# Mutations at the interface of a minibinder and an ElaB/YqjD/DUF883 family protein

The target is a membrane-anchored ribosome-binding protein of the ElaB/YqjD/DUF883 family, and the sequence used may be only one domain of it. The binder is a 69-residue design with two helices.

Target sequence: MPQWGNQDYKSAVFEQLSKGSGGGGGGSGNDDDEDRFEHFDNFSTRAPRGDVEAGVGETFHPERLSSEQAAPQFRAAAEKMQPSERAEIVQDLMSELQQRGLAPSWLQKMLGLGSGDPNQASPDDVAKLAEYSRQNHPEVFKRVVADKPFFVRWLSKPLVAALVGVIAGKLLNRSYDR

Starting binder: SEDEDLSDDELRERIIIYRYAYILANNFLQDLIAAGNEEYAEMIRGARRLLRALARELIRMIREWRRRQ

The site is largely helical, comprising target residues from Arg36 to Arg46 and from Lys157 to Tyr176, with the N-terminal segment around Trp4 and Tyr9 alongside. All structures and effects on binding reported here are computed rather than measured. Each variant is made from, and compared with, the best binder so far, called the reference.

## Binder helix 1 and the surface around target Phe43

The first mutation, F28V, replaces a binder ring that rests against target Tyr9, Pro158 and Ala161. It seems from the prediction that this variant binds much less strongly than the starting design. Val28 reaches only Ala161, so it is probably too short to fill the space.

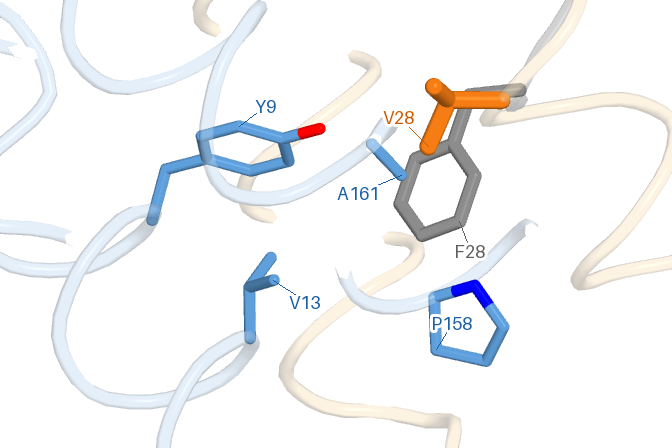
F28V near target Tyr9, Pro158 and Ala161, with the old side chain gray, the new one orange and target residues blue. In every panel, a dashed line is a polar contact in that particular model; some don't hold up in repeat predictions, and the text doesn't count them.

A21R changes a small binder residue lying against target Phe43. Carrying A21R, the binder is predicted to bind far worse than the reference. No reliable complex emerges. A long, charged side chain probably cannot fit this close, nonpolar spot.

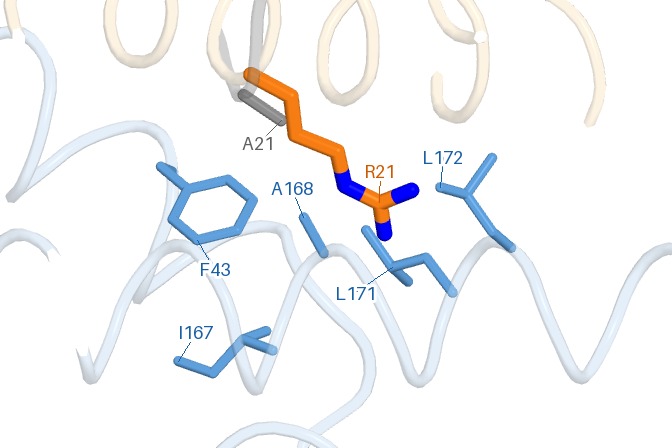
A21R laid onto the reference pose, near target Phe43, Ile167 and Leu171.

A21V, N27M and D31N come together. In the reference, binder Ala21 touches target Phe43, while Asn27 contacts target Arg36 and Asp31 forms a salt bridge with it. The variant, modelled with the target, is seemingly a much weaker binder. Its placement is uncertain. Crowding at position 21 and loss of charge at 31 are both plausible causes.

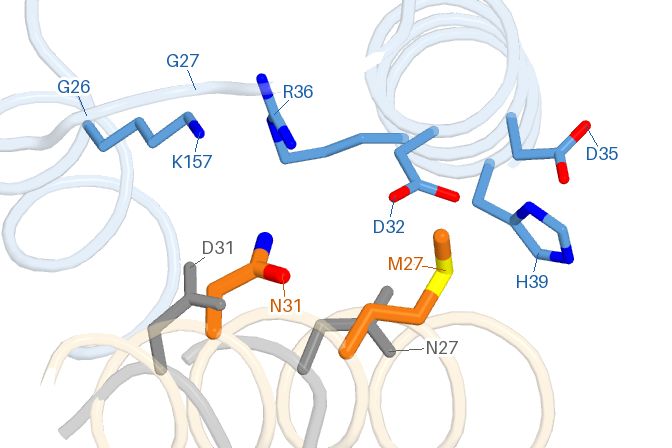
N27M and D31N near target Arg36, His39 and Lys157.

Y20T removes a binder ring that spans target His39, Asn42, Phe43 and Arg46. This variant is predicted to bind much less strongly than the reference. It has no dependable pose, probably because threonine cannot cover the same stretch of target helix.

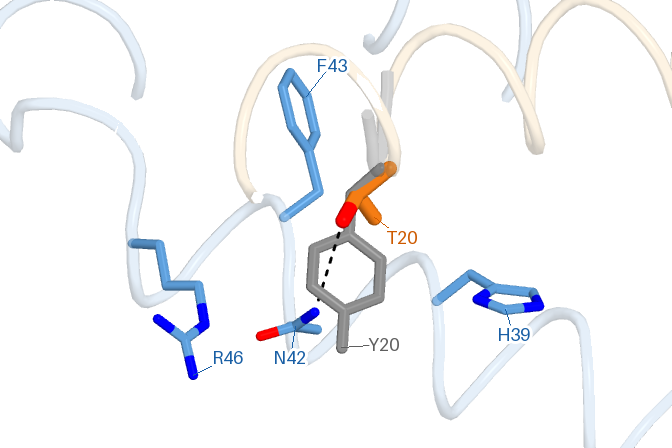
Y20T near target His39, Asn42, Phe43 and Arg46.

## Both binder helices and the target's N-terminal segment

The next variant combines I17L, N27G and R56D. Binder Ile17 lies against target Phe43, Arg46 and Ala47, Asn27 touches target Arg36, and Arg56 has no consistent partner. Carrying these mutations, the binder is predicted to bind better, and it becomes the reference.

In a shifted pose, Leu17 also reaches target Leu171, the Gly27 backbone hydrogen-bonds to target Arg36, and Asp56 forms a salt bridge with target Lys10. Binder Phe28 leaves target Tyr9 and gains Arg36 and Val160. The repositioning may matter, but no single mutation can be credited.

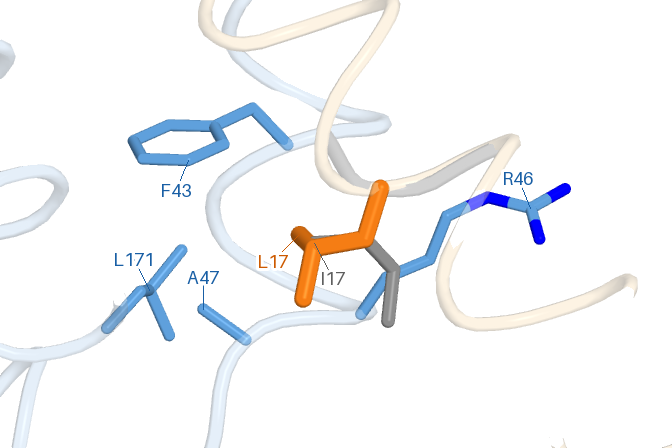
I17L near target Phe43, Arg46, Ala47 and Leu171, with the old binder laid onto the new pose.

G46F adds a ring to binder helix 2, where glycine makes no lasting contact. The modelled variant is seemingly a weaker binder than the reference. Phe46 meets target Trp4, but the pose moves and binder Gly27 and Phe28 both lose target Arg36. The new packing apparently does not repay that disturbance.

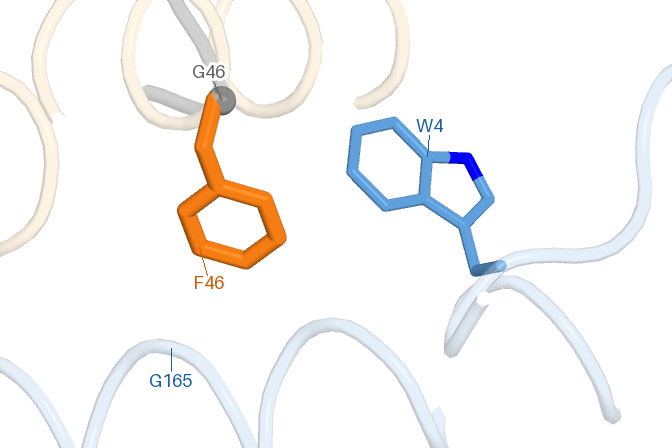
G46F near target Trp4 and Gly165, with the old binder laid onto the new pose.

F28W is paired with E57V. Binder Phe28 now touches target Arg36, Lys157, Val160 and Ala161, and Glu57 touches target Leu172. It seems from the prediction that this variant binds less strongly than the reference. Val57 keeps Leu172, while Trp28 lies against target Tyr9, Val13 and Ala161 in an altered pose. Tryptophan may be too bulky for the original niche, although E57V could contribute.

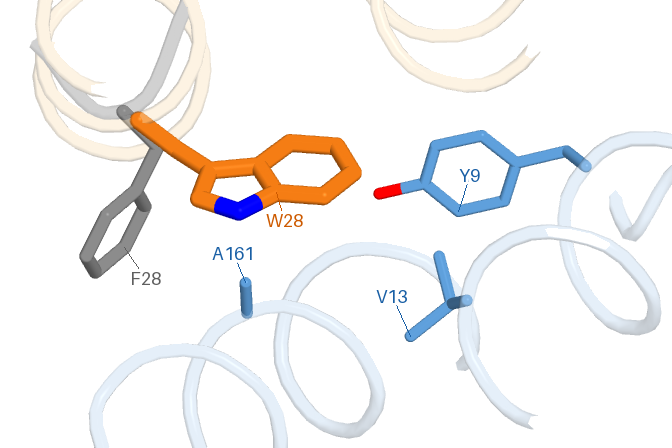
F28W near target Tyr9, Val13 and Ala161, with the old binder laid onto the new pose.

L17I, F28V and D56Y together alter binder Leu17, which contacts target Phe43, Arg46, Ala47 and Leu171, the Phe28 ring, and the salt bridge from Asp56 to target Lys10. With them, the binder is expected to bind far worse than the reference. The pose shifts, Ile17 keeps only Phe43 and Arg46, Val28 keeps only Ala161, and Tyr56 grazes target Tyr176. F28V is a likely contributor, given its predicted cost alone.

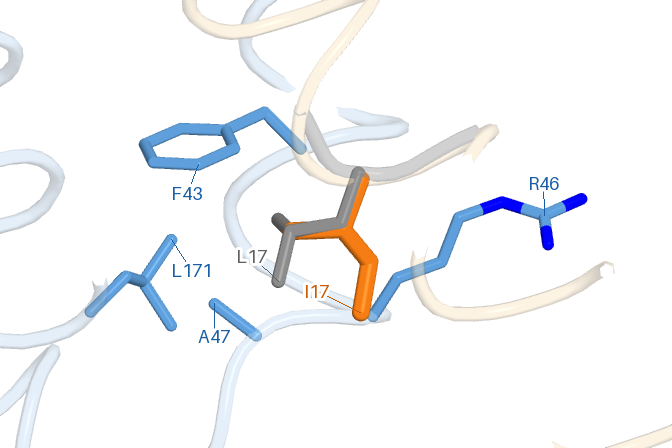
L17I near target Phe43, Arg46, Ala47 and Leu171, with the old binder laid onto the new pose.

## Side chains facing the two target helices

F28Y adds a hydroxyl to the binder ring set among target Arg36, Lys157, Val160 and Ala161. The variant, modelled in complex, is seemingly a stronger binder and becomes the reference. Tyr28 retains those neighbors and gains target Val164. It probably fills the niche more completely, and its polar tip may suit the charged rim, although no hydrogen bond is identified.

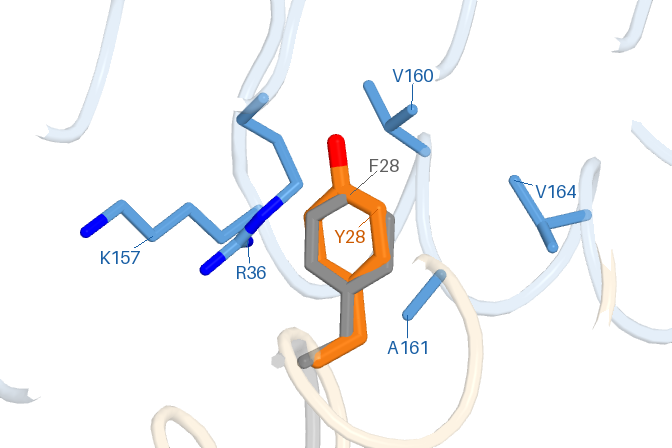
F28Y near target Arg36, Lys157, Val160, Ala161 and Val164.

A53I, I62F and R66A all lie in binder helix 2. Of the original residues, only Ala53 steadily touches the target, at Leu172. This variant is predicted to bind about as strongly as the reference, which is retained. Ile53 keeps Leu172, Phe62 reaches target Val13, and Ala66 remains free. Binder Arg14 loses a hydrogen bond to target Ser175, so small gains and losses may cancel.

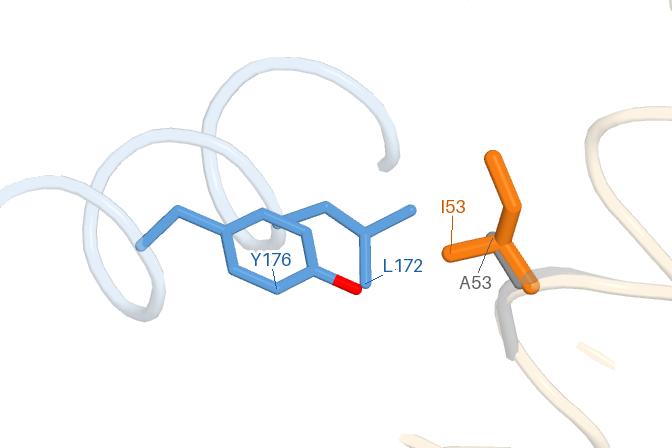
A53I near target Leu172 and Tyr176.

Y20L and D31M replace the binder ring across target His39, Asn42, Phe43 and Arg46, and the carboxylate that now pairs with target Arg36 and Lys157. Carrying both, the binder is predicted to bind worse than the reference. Leu20 keeps only Asn42 and Phe43, while Met31 touches both basic residues but cannot form salt bridges. Either loss could explain the decline.

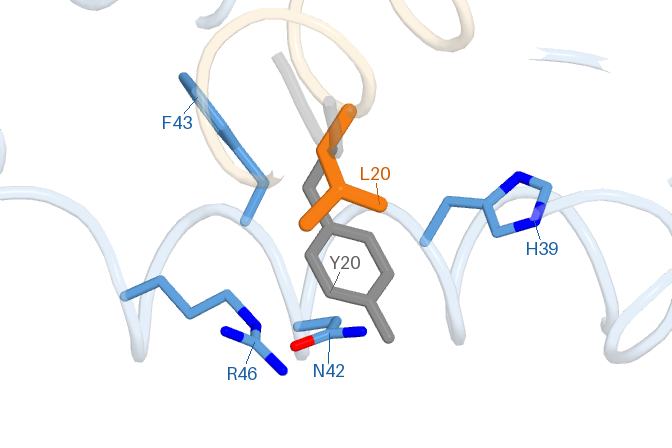
Y20L near target His39, Asn42, Phe43 and Arg46.

Y22F and Y28W change binder Tyr22, which rests on target Phe14, and Tyr28, which sits between target Arg36 and Val164. The modelled variant is seemingly a much weaker binder than the reference. Phe22 has no stable contact, and Trp28 again lies toward target Tyr9 and Val13. Binder Tyr40 and Met43 also lose target Pro158. This supports a size limit at position 28, though Y22F may share responsibility.

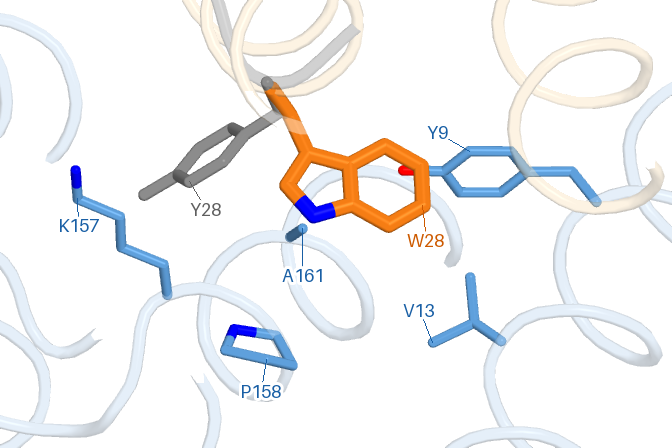
Y28W near target Tyr9, Val13 and Ala161, with the old binder laid onto the new pose.

L17I alone restores the starting residue where binder Leu17 meets target Phe43, Arg46, Ala47 and Leu171. It seems from the prediction that this variant binds about as strongly as the reference, and leucine stays. Ile17 makes the same contacts. The choice between these isomers therefore probably explains little of the earlier combined results.

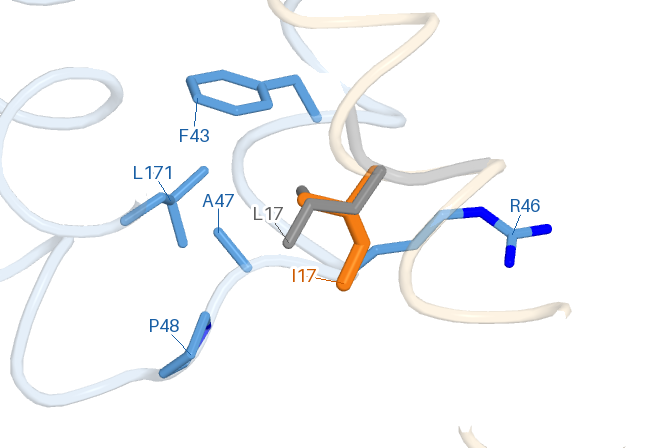
L17I near target Phe43, Arg46, Ala47 and Leu171.

## The surface from target Pro158 to Leu172

A47H and I59T alter binder helix 2, where Ala47 has no regular partner and Ile59 touches target Val13. With both, the binder is predicted to bind better, and it becomes the reference. His47 lies against target Ala161 and hydrogen-bonds to its backbone, while Thr59 makes no steady contact. The pose adjusts, bringing binder Arg19, Leu32 and Ile62 against target Tyr9, Ala161 and Trp4, respectively. The hydrogen bond is a plausible source of the gain, but neither mutation is tested alone.

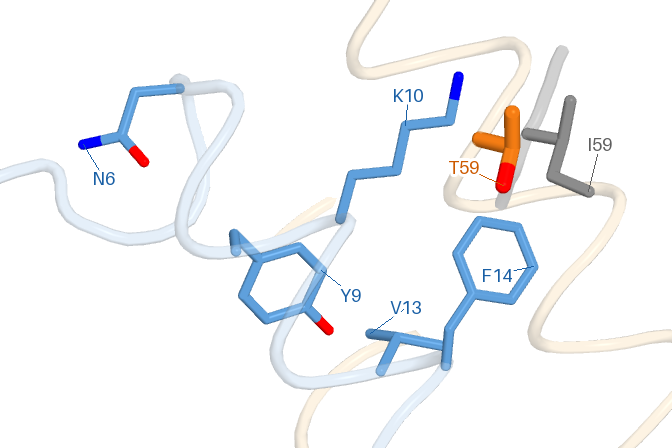
I59T near target Tyr9, Lys10, Val13 and Phe14.

I15N, L32S and R63L come next. Binder Leu32 covers target Pro158 and Ala161, whereas Ile15 and Arg63 lack consistent contacts. The variant, modelled with the target, is seemingly a much weaker binder than the reference. No trustworthy pose results. Serine may leave the nonpolar patch uncovered, and the other mutations could affect the binder's own fold.

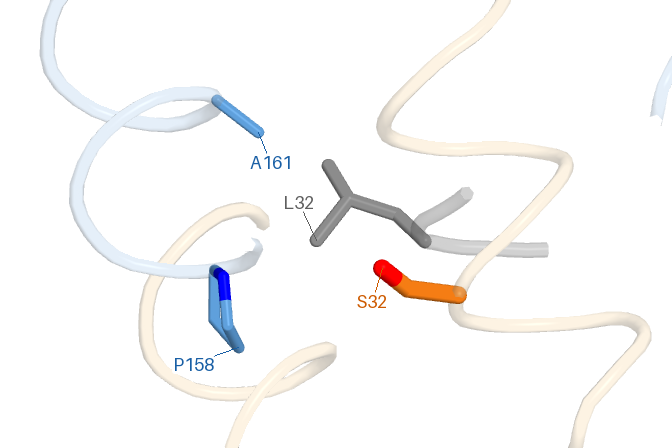
L32S near target Pro158 and Ala161.

L17F, Y28D and A53I change binder residues that face target Phe43, Val160 and Leu172, respectively, among other neighbors. This variant is predicted to bind much less strongly than the reference. Its position on the target is unresolved. Y28D is a reasonable suspect because it swaps a ring for a short, charged group beside nonpolar residues, but Phe17 may also crowd its site.

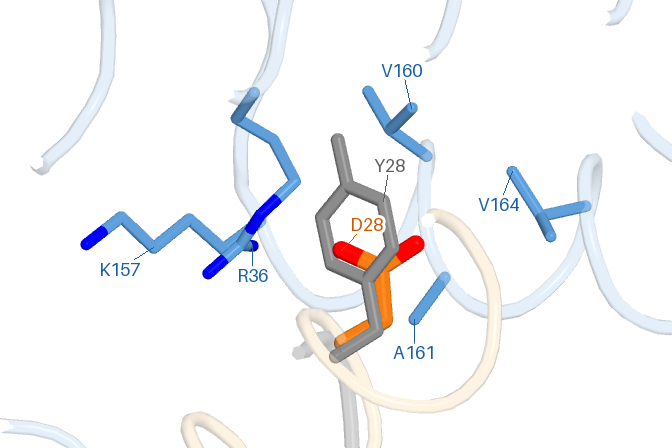
Y28D laid onto the reference pose, near target Arg36, Lys157, Val160 and Val164.

L24F, Q30F and L50F each introduce phenylalanine. Binder Leu24 nestles among target His39, Phe40, Phe43 and Val164, Leu50 lies on target Gly165, Ala168 and Leu172, and Gln30 has no steady partner. Carrying these mutations, the binder is expected to bind far worse than the reference. No convincing complex forms in the model. Rings may overfill the leucine sites, though the individual effects are unknown.

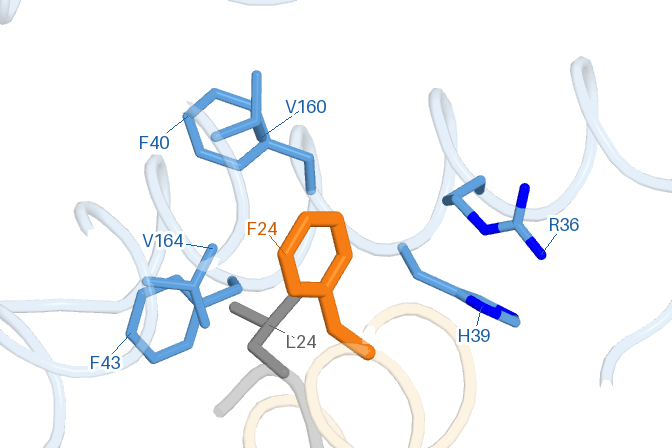
L24F near target His39, Phe40, Phe43 and Val164.

## The overall interface

The best design carries I17L, N27G, F28Y, A47H, R56D and I59T. It has a confidently modelled interface and is predicted to bind far better than the starting design. The Gly27 hydrogen bond and Asp56 salt bridge seen earlier are not among its contacts.

Final binder: SEDEDLSDDELRERIILYRYAYILANGYLQDLIAAGNEEYAEMIRGHRRLLRALADELTRMIREWRRRQ

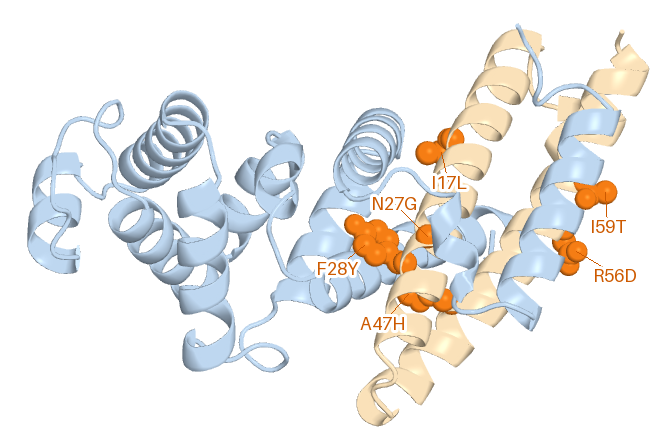
The final complex, with the target pale blue, the binder pale orange and side chains that differ from the start as orange spheres.

The predictions favor a binder whose first helix covers the surface around target Phe43, with leucine or isoleucine at position 17, tyrosine at 20, a small alanine at 21 and leucine at 24. At binder position 28, tyrosine is the best residue tried for the niche between target Arg36 and Val164. Evidence from combined mutations also favors an acidic residue at 31 facing target Arg36 and Lys157, leucine at 32 over target Pro158, histidine at 47 by the target Ala161 backbone, and leucine at 50 against target Leu172.

The predictions argue against shrinking the rings at 20 and 28 or placing arginine at 21 or phenylalanine at 46. Less directly, they disfavor tryptophan at 28 and phenylalanine at 24 or 50. Extra bulk appears useful only where it fits without displacing existing contacts.